Target, a Dabb family protein from Mycobacteriales (possibly a single domain of it): MIKHVVAFKFRSEISDLDQQYIFAALNSFPDDYPTMRNWTLAPNSSNRDDTMSHAFIVEFDTRADLDAYLTGAAHEKFVQEVWRPAVKTQIIVTLESVGSIADSE

Starting binder, a nanobody (VHH) of 117 residues: QVQLAESGGGLVQPGGSLRLSCSASGGLSGIILFGWYRQAPGKQRELVASILLRGGDTTNYADSVKGRFTISRDNVEKRVYLEMNNLKPEDTAVYYCNAIKGGSMYWGQGTQVTVSS

In silico complex, binder last:
């Protein structure tokens, strides 16, 4: 089980309507990528840290499924044409379950 | 690749109405989102209306056009429309159709809307 987490903040000039347009595009990804599980896009509700305004979280059964998404032509076009122009800053974390204590190291 | 074509622009008096139309090469298949943007001279391009083509056609509008503009689609004609009512001089702009398909964003060439007495 692979968890892919992207926390982000839009550039200040991106209107609320443009943000909703991009959210609609992001929320359509599970329909385009059947290997995606448990898609979540939500605002950051933390009282402790508001550096990032939103995050999306998605799971894949395998690393290969994640890599197919990340390296696909559609993903690359979305990043170049929609995402990078709109996003001021982001943090990307890809998480994989650790095994039992015996698997440490 | 998708080519978008707008039509329906023109000159209209304040309080008048226009309906813009957008067609996509190959029809609406695979398009997840349409948006209508506008750009007045010397201004930044702004999104005024959008429609999500999945599920029940979710629409959103800029505050400046809410209640006056309506975005819709016609599956038979394979078009997306922007009905513009109660037009004001500040609505004068070039209007662009925009679509997202396969992760890519596509733009039409634009149609001029002029609201003037």
């Amino acid at each position: 089980m692979i968890k892919h987490v992207v926390a982000f903040k839009f550039r200040s000039e991106i209107s609320d309507l443009d943000q909703q347009y991009i959210f609609a595009a992001l929320n359509s990804f599970p329909d385009d990528y059947p290997t995606m599980r448990n898609w979540t896009l939500a605002p950051n509700s933390s009282n402790r840290d508001d550096t990032m305004s939103h995050a999306f979280i998605v799971e894949f059964d395998t690393r290969a499924d994640l890599d197919a998404y990340l390296t696909g032509a559609a993903h690359e076009k979305f990043v170049q044409e929609v995402w990078r122009p709109a996003v001021k800053t982001q943090i990307i974390v890809t998480l994989e379950s650790v095994g039992s204590i015996a698997d440490s190291e | 690749q998708v080519q978008l074509a707008e039509s329906g622009g023109g000159l209209v008096q304040p309080g008048g109405s226009l309906r813009l139309s957008c067609s996509a090469s190959g029809g609406l298949s695979g398009i997840i989102l349409f948006g209508w943007y506008r750009q007045a001279p010397g201004k930044q391009r702004e999104l005024v209306a959008s429609i999500l083509l999945r599920g029940g056609d979710t629409t959103n509008y800029a505050d400046s056009v809410k209640g006056r503009f309506t975005i819709s689609r016609d599956n038979v004609e394979k078009r997306v429309y922007l009905e513009m009512n109660n037009l004001k001089p500040e609505d004068t702009a070039v209007y662009y159709c925009n679509a997202i398909k396969g992760g890519s964003m596509y733009w039409g060439q634009g149609t001029q809307v002029t609201v003037s007495s």

The site is a helical surface of the target, comprising L17, D18, Q20, Y21, A24, A25, N27, S28, F29, D31, D32, A74 and V82. In the starting complex, target Y21 sits among binder L33, L47, S50 and I100, and hydrogen bonds to binder N98 and the backbone of binder G35. CDR2 reaches target D31, while CDR3 meets target K77, F78, E81 and V82. Numbering runs sequentially along each chain and follows no antibody scheme.

Nothing here is measured: the structures are computed, and each change in binding reflects how a structure prediction model rates that variant's interface. Each trial mutates the binder and is compared with the template, the best design so far.

Trial 1 is M105→Y in CDR3. The methionine rests against target V82 and hydrogen bonds through its backbone to target E81. The result is a predicted loss, and the variant cannot be placed reliably on the target. A rigid ring may not fit where the flexible methionine lies in this template, though there are no dependable contacts to check that against.

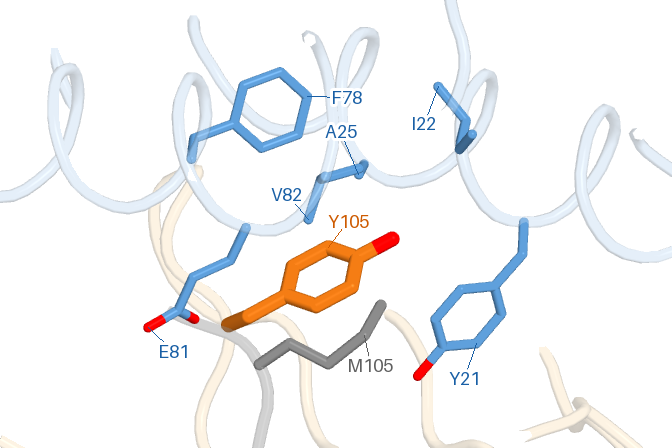
M105→Y beside target Y21, F78, E81 and V82, with the old side chain in gray, the new one in orange and target residues in blue. The close-ups each come from a single predicted structure, whose polar contacts are dashed; the description keeps to bonds found in a majority of the models.

Trial 2, I100→L, changes a CDR3 residue lying against target Y21 and A25. The variant scores below the template, and its position on the target becomes uncertain. Leucine has the same size and similar hydrophobicity but branches one carbon farther out, so shape probably matters here.

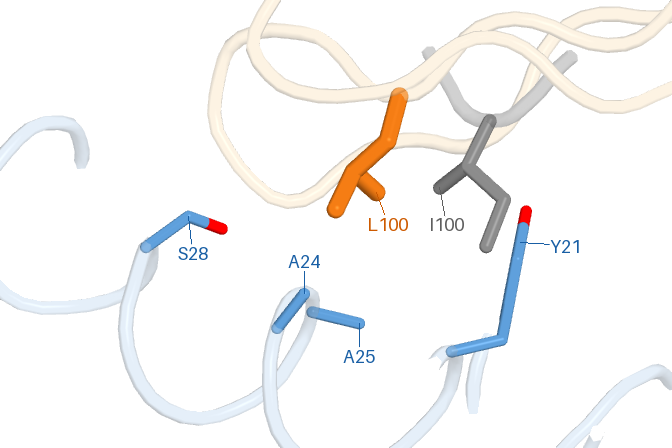
I100→L with target Y21, A24, A25 and S28.

Trial 3 makes F34→V in CDR1, where the phenylalanine only grazes target Y21. The mutation is predicted to be advantageous and is carried forward. Valine has the same marginal contact, so the interface offers no direct explanation. This position usually faces into a nanobody's core, and a smaller residue may adjust how its neighbours meet the target.

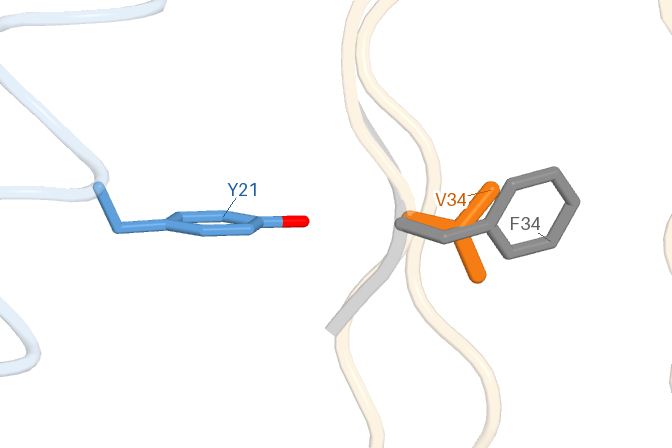
F34→V near target Y21.

Trial 4 is S104→T. In the current template this CDR3 serine brushes target A74 and K77. The variant is a poorer predicted binder. Threonine touches those residues just as lightly, but binder L33 loses contact with target A25, and the hydrogen bond from binder Y37 to target D18 disappears. The added methyl group may bend the loop and shift the binder as a whole.

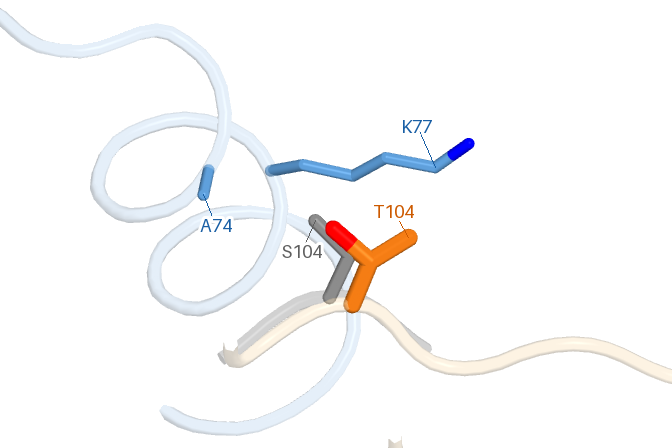
S104→T near target A74 and K77.

Trial 5, G35→L, replaces the CDR1 glycine whose backbone hydrogen bonds to target Y21. A large predicted loss follows, with no trustworthy arrangement of the complex. Glycine has no side chain, and leucine probably fills space that the target's tyrosine needs in order to reach the backbone.

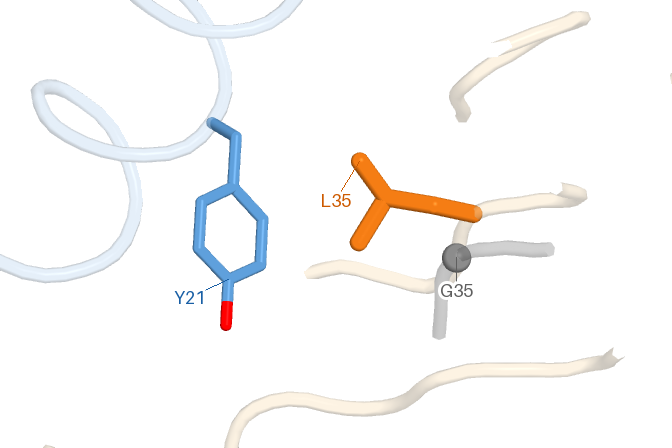
G35→L beside target Y21.

Trial 6 is L33→K, at a CDR1 leucine that covers target Y21, A24 and A25. The variant scores far below the template, and no binding mode emerges with confidence. An aromatic ring and two alanines offer no countercharge for lysine, so burying its long, charged side chain there is likely to be costly.

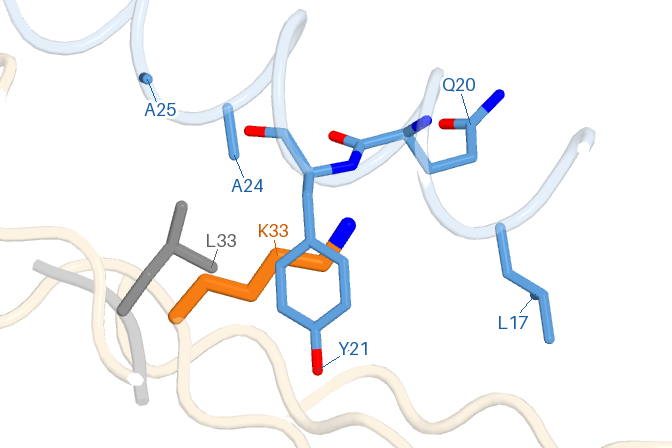
L33→K with target L17, Q20, Y21, A24 and A25.

Trial 7 makes R54→D in CDR2. The arginine lies against target D31 and forms a salt bridge with it. The mutation is predicted to be damaging, and leaves the docking in doubt. Aspartate cannot make that bridge and would bring a negative charge toward an acidic residue, either of which could account for the result.

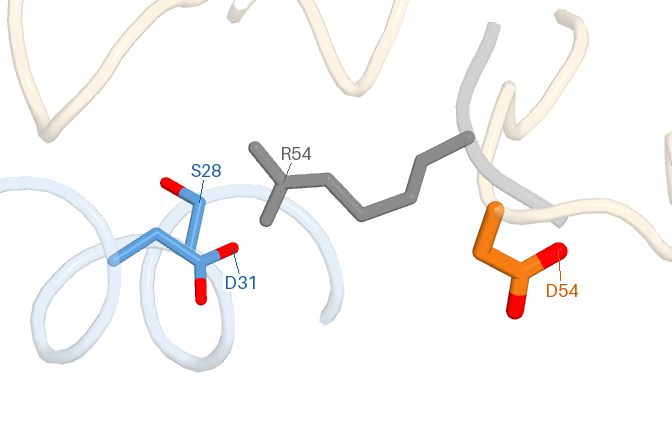
R54→D near target S28 and D31.

Trial 8, L33→A, again changes the leucine over target Y21, A24 and A25. It brings a large predicted gain and joins F34→V in the template. Alanine keeps only the contact with Y21, but CDR3 settles differently: binder I100 reaches target A24, binder M105 meets target Y21, and the backbone of binder G103 hydrogen bonds to target S28. The bond between binder Y37 and target D18 is lost, so it appears dispensable. The likely reading is that leucine holds the helix away from CDR3, and a small nonpolar residue lets the two close up.

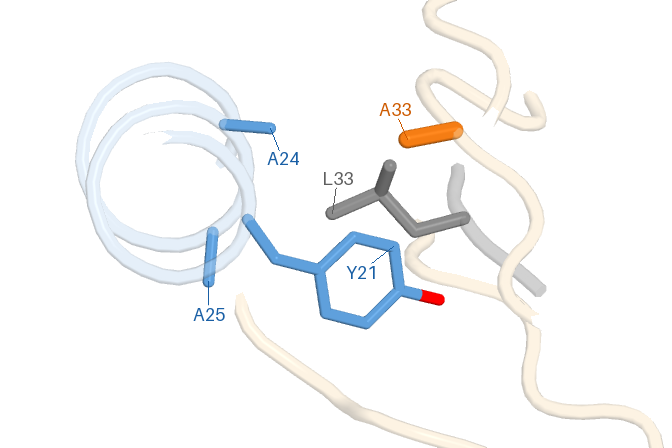
L33→A with target Y21, A24 and A25.

Trial 9 is G103→D, at the CDR3 glycine whose backbone now bonds to target S28. The variant is a much poorer predicted binder. The aspartate makes new contacts, lying against target F29, Y33 and A74, hydrogen bonding to target Y33, and bonding through its backbone to target D32. Binder G102 takes over the bond to S28. However, the new carboxylate sits close to that of target D32, and repulsion in a partly nonpolar setting plausibly outweighs the additions.

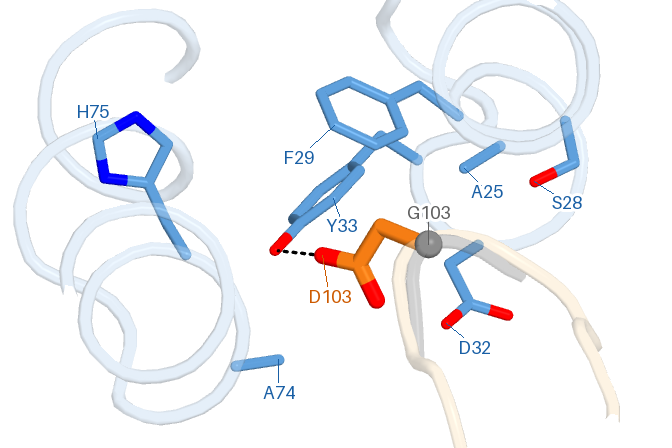
G103→D among target S28, F29, D32, Y33 and A74.

Trial 10 makes V34→W, where the valine has only a glancing contact with target Y21. This scores below the template. Tryptophan is no more involved with Y21, although binder I32 gains contact with target A24 and the backbone of binder M105 bonds to target K77. These contacts do not explain the loss. Since valine outranks both aromatic residues tried here, bulk may disturb the nanobody's own packing.

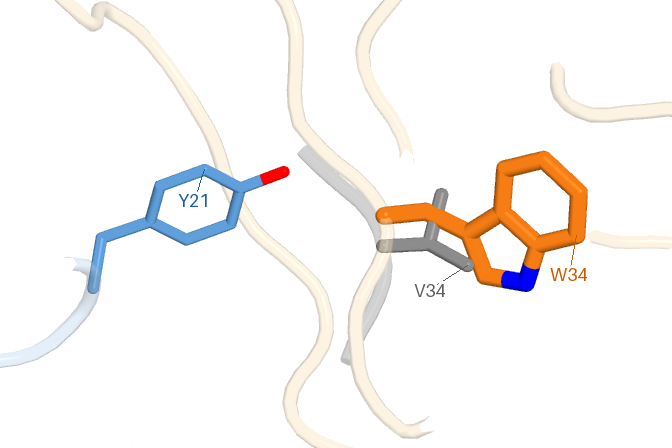
V34→W near target Y21.

Trial 11, L52→G, removes a CDR2 side chain that just skims target A24. The outcome is a large predicted loss. Glycine makes no consistent contact with the target, binder I100 parts from target A24, and the bond from binder G103 to target S28 goes. Leucine may brace the surrounding loops, in which case its slight direct contact understates its role.

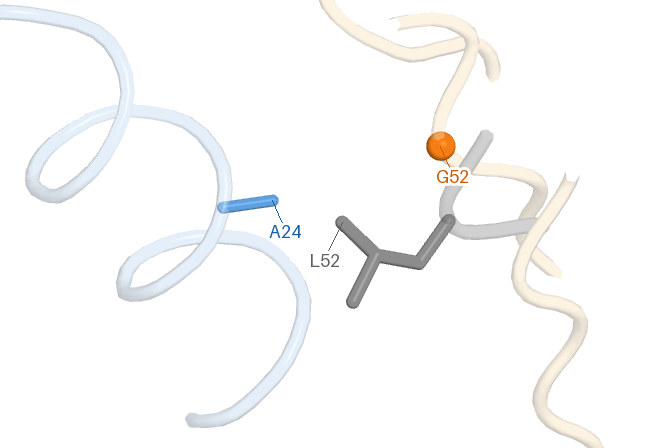
L52→G near target A24.

Trial 12 applies M105→Y to the present template, in which the methionine touches both target Y21 and V82. The mutation is predicted to be tolerated, scoring about level, and is not kept. Tyrosine retains both contacts and adds a backbone hydrogen bond to target K77, while binder N60 meets target L17. The same mutation scores as a loss in trial 1, so the changes since made at binder positions 33 and 34 seem to let the interface accommodate a ring.

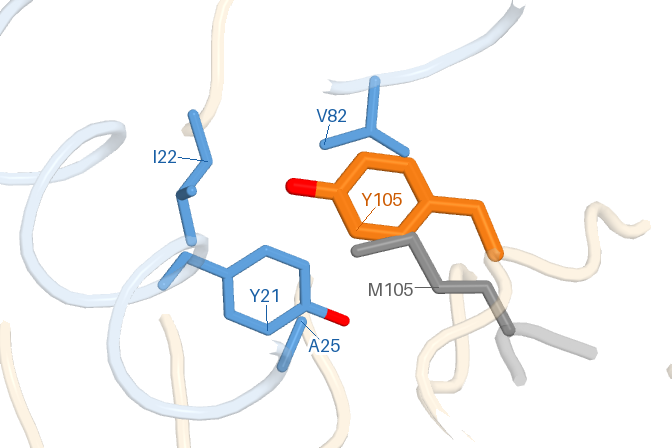
M105→Y with target Y21, I22, A25 and V82.

Trial 13 is I32→D, at a CDR1 isoleucine resting on target S28. Predicted binding is essentially unchanged, and the template stays. The binder's new aspartate still touches S28 but lies near the like charge of target D31. The position evidently does not need a hydrophobic residue, and any benefit from polarity may be cancelled by repulsion.

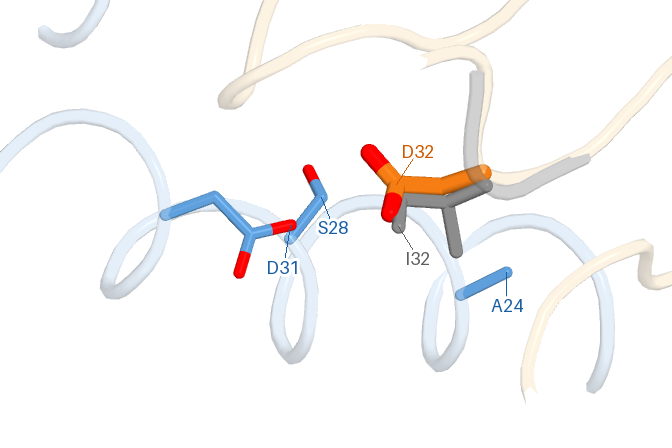
I32→D with target A24, S28 and D31.

Trial 14, A33→P, replaces the alanine lying against target Y21. The mutation is predicted to be severely damaging. Proline touches both Y21 and target A24, but binder I100 loses A24 and binder M105 loses Y21, contacts that arrive with the alanine in trial 8. Proline's ring probably takes back some of the freed space, and it may also distort the CDR1 backbone.

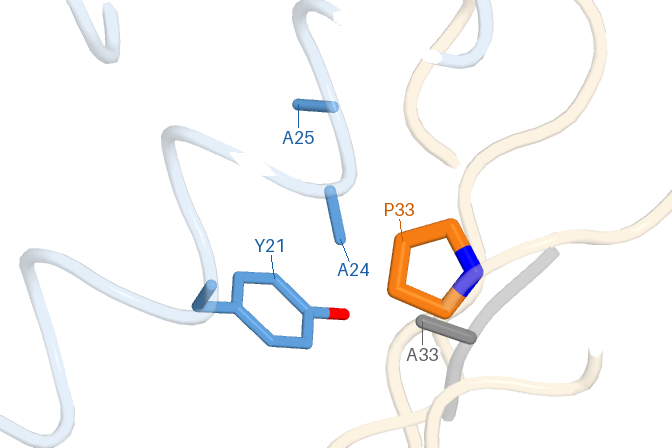
A33→P with target Y21, A24 and A25.

Trial 15 makes R54→V, at the arginine salt-bridged to target D31. The variant falls far below the template in predicted binding. Valine is short and nonpolar and finds no lasting partner on the target. Because a neutral replacement scores poorly as well as an acidic one, loss of the salt bridge is the simplest explanation common to both.

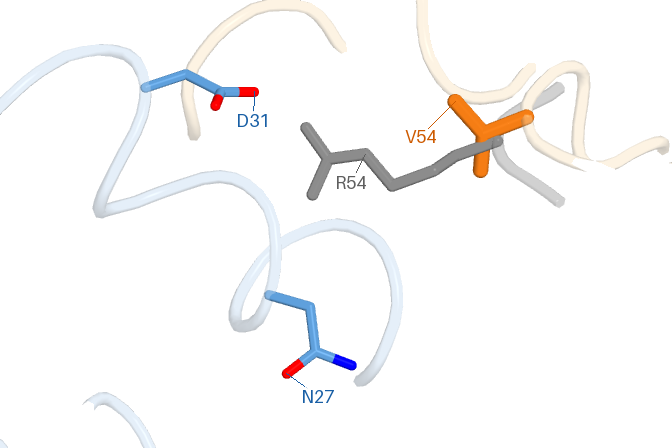
R54→V near target N27 and D31.

Trial 16 is G103→V, again at the glycine bonded through its backbone to target S28. The result is a predicted loss. Valine nestles against target F29, D32, Y33 and A74, with a backbone hydrogen bond to D32. The backbones of binder G102 and M105 bond to target S28 and K77 respectively, but binder I100 leaves target A24. Both side chains tried here seem to displace the loop, and the steeper loss with aspartate is consistent with an extra penalty for charge.

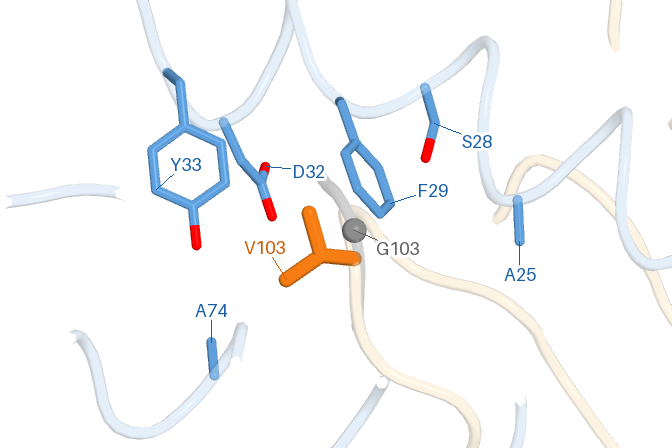
G103→V among target S28, F29, D32, Y33 and A74.

Trial 17, G35→M, revisits the glycine with a backbone hydrogen bond to target Y21. The variant is a far poorer predicted binder and has no reliable placement on the target. Methionine is more flexible than leucine yet also scores badly, which supports the idea that there is little room beside the tyrosine.

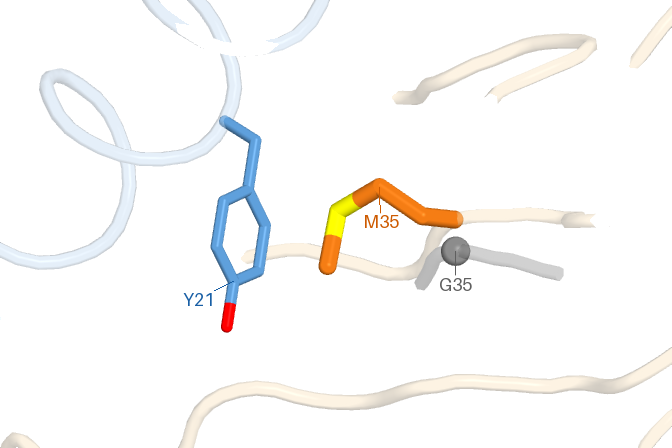
G35→M beside target Y21.

Trial 18 makes I32→N, at the isoleucine in contact with target S28. The variant scores above the template and replaces it. Asparagine hydrogen bonds to both target S28 and D31, and the backbone of binder G103 switches its bond from S28 to target D32. Asparagine is close to aspartate in shape, but its neutral amide can donate a hydrogen bond to D31, which probably explains why it gains where aspartate only draws level.

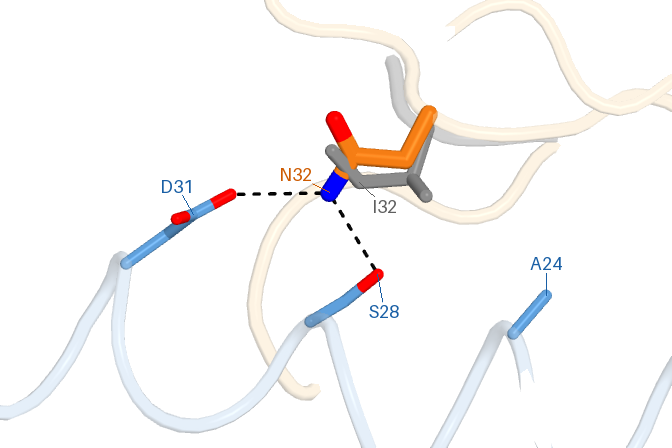
I32→N with target A24, S28 and D31.

The best design overall carries I32→N + L33→A + F34→V, all in CDR1. It scores far above the starting nanobody, and its interface is predicted with confidence.

Final sequence: QVQLAESGGGLVQPGGSLRLSCSASGGLSGINAVGWYRQAPGKQRELVASILLRGGDTTNYADSVKGRFTISRDNVEKRVYLEMNNLKPEDTAVYYCNAIKGGSMYWGQGTQVTVSS

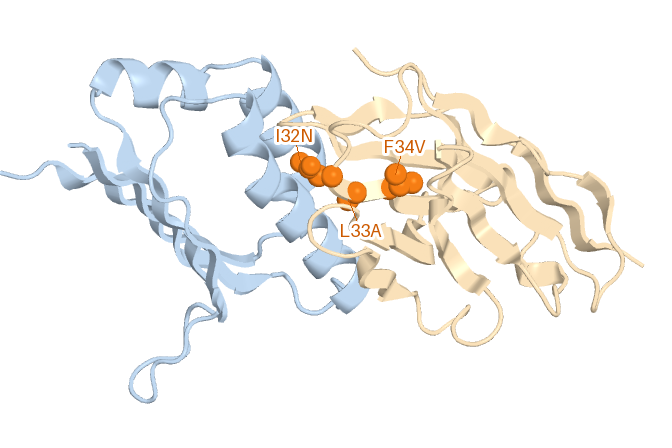
The whole final complex, with the target in pale blue, the binder in pale orange and the side chains that differ from the start as orange spheres.

The predictions favor a binder that closely surrounds target Y21. In the final model, binder A33, Y37, L47, S50, N98, I100 and M105 all lie against it, with hydrogen bonds from N98 and the backbone of G35. Room appears as important as contact: glycine is favored at binder position 35, alanine at 33, and valine over an aromatic residue at 34. Nonpolar side chains suit the neighbouring surface, with binder I100 on target A24 and A25, binder L47 on target L17, and binder M105 on target V82. Tyrosine serves about as well at 105 once positions 33 and 34 are small.

At the polar end of the site, the predictions favor arginine at binder position 54 to pair with target D31, and a neutral hydrogen bond donor such as asparagine at 32 for target S28 and D31. They also favor keeping binder L52, G103 and S104, probably for the loop shapes they support. They disfavor bulk at 35, lysine or proline at 33, leucine at 100, and acidic residues at 54 and 103, which face the target's own aspartates. Extra contacts are no guarantee of a predicted gain, particularly when they pull CDR3 away from target Y21 and A24.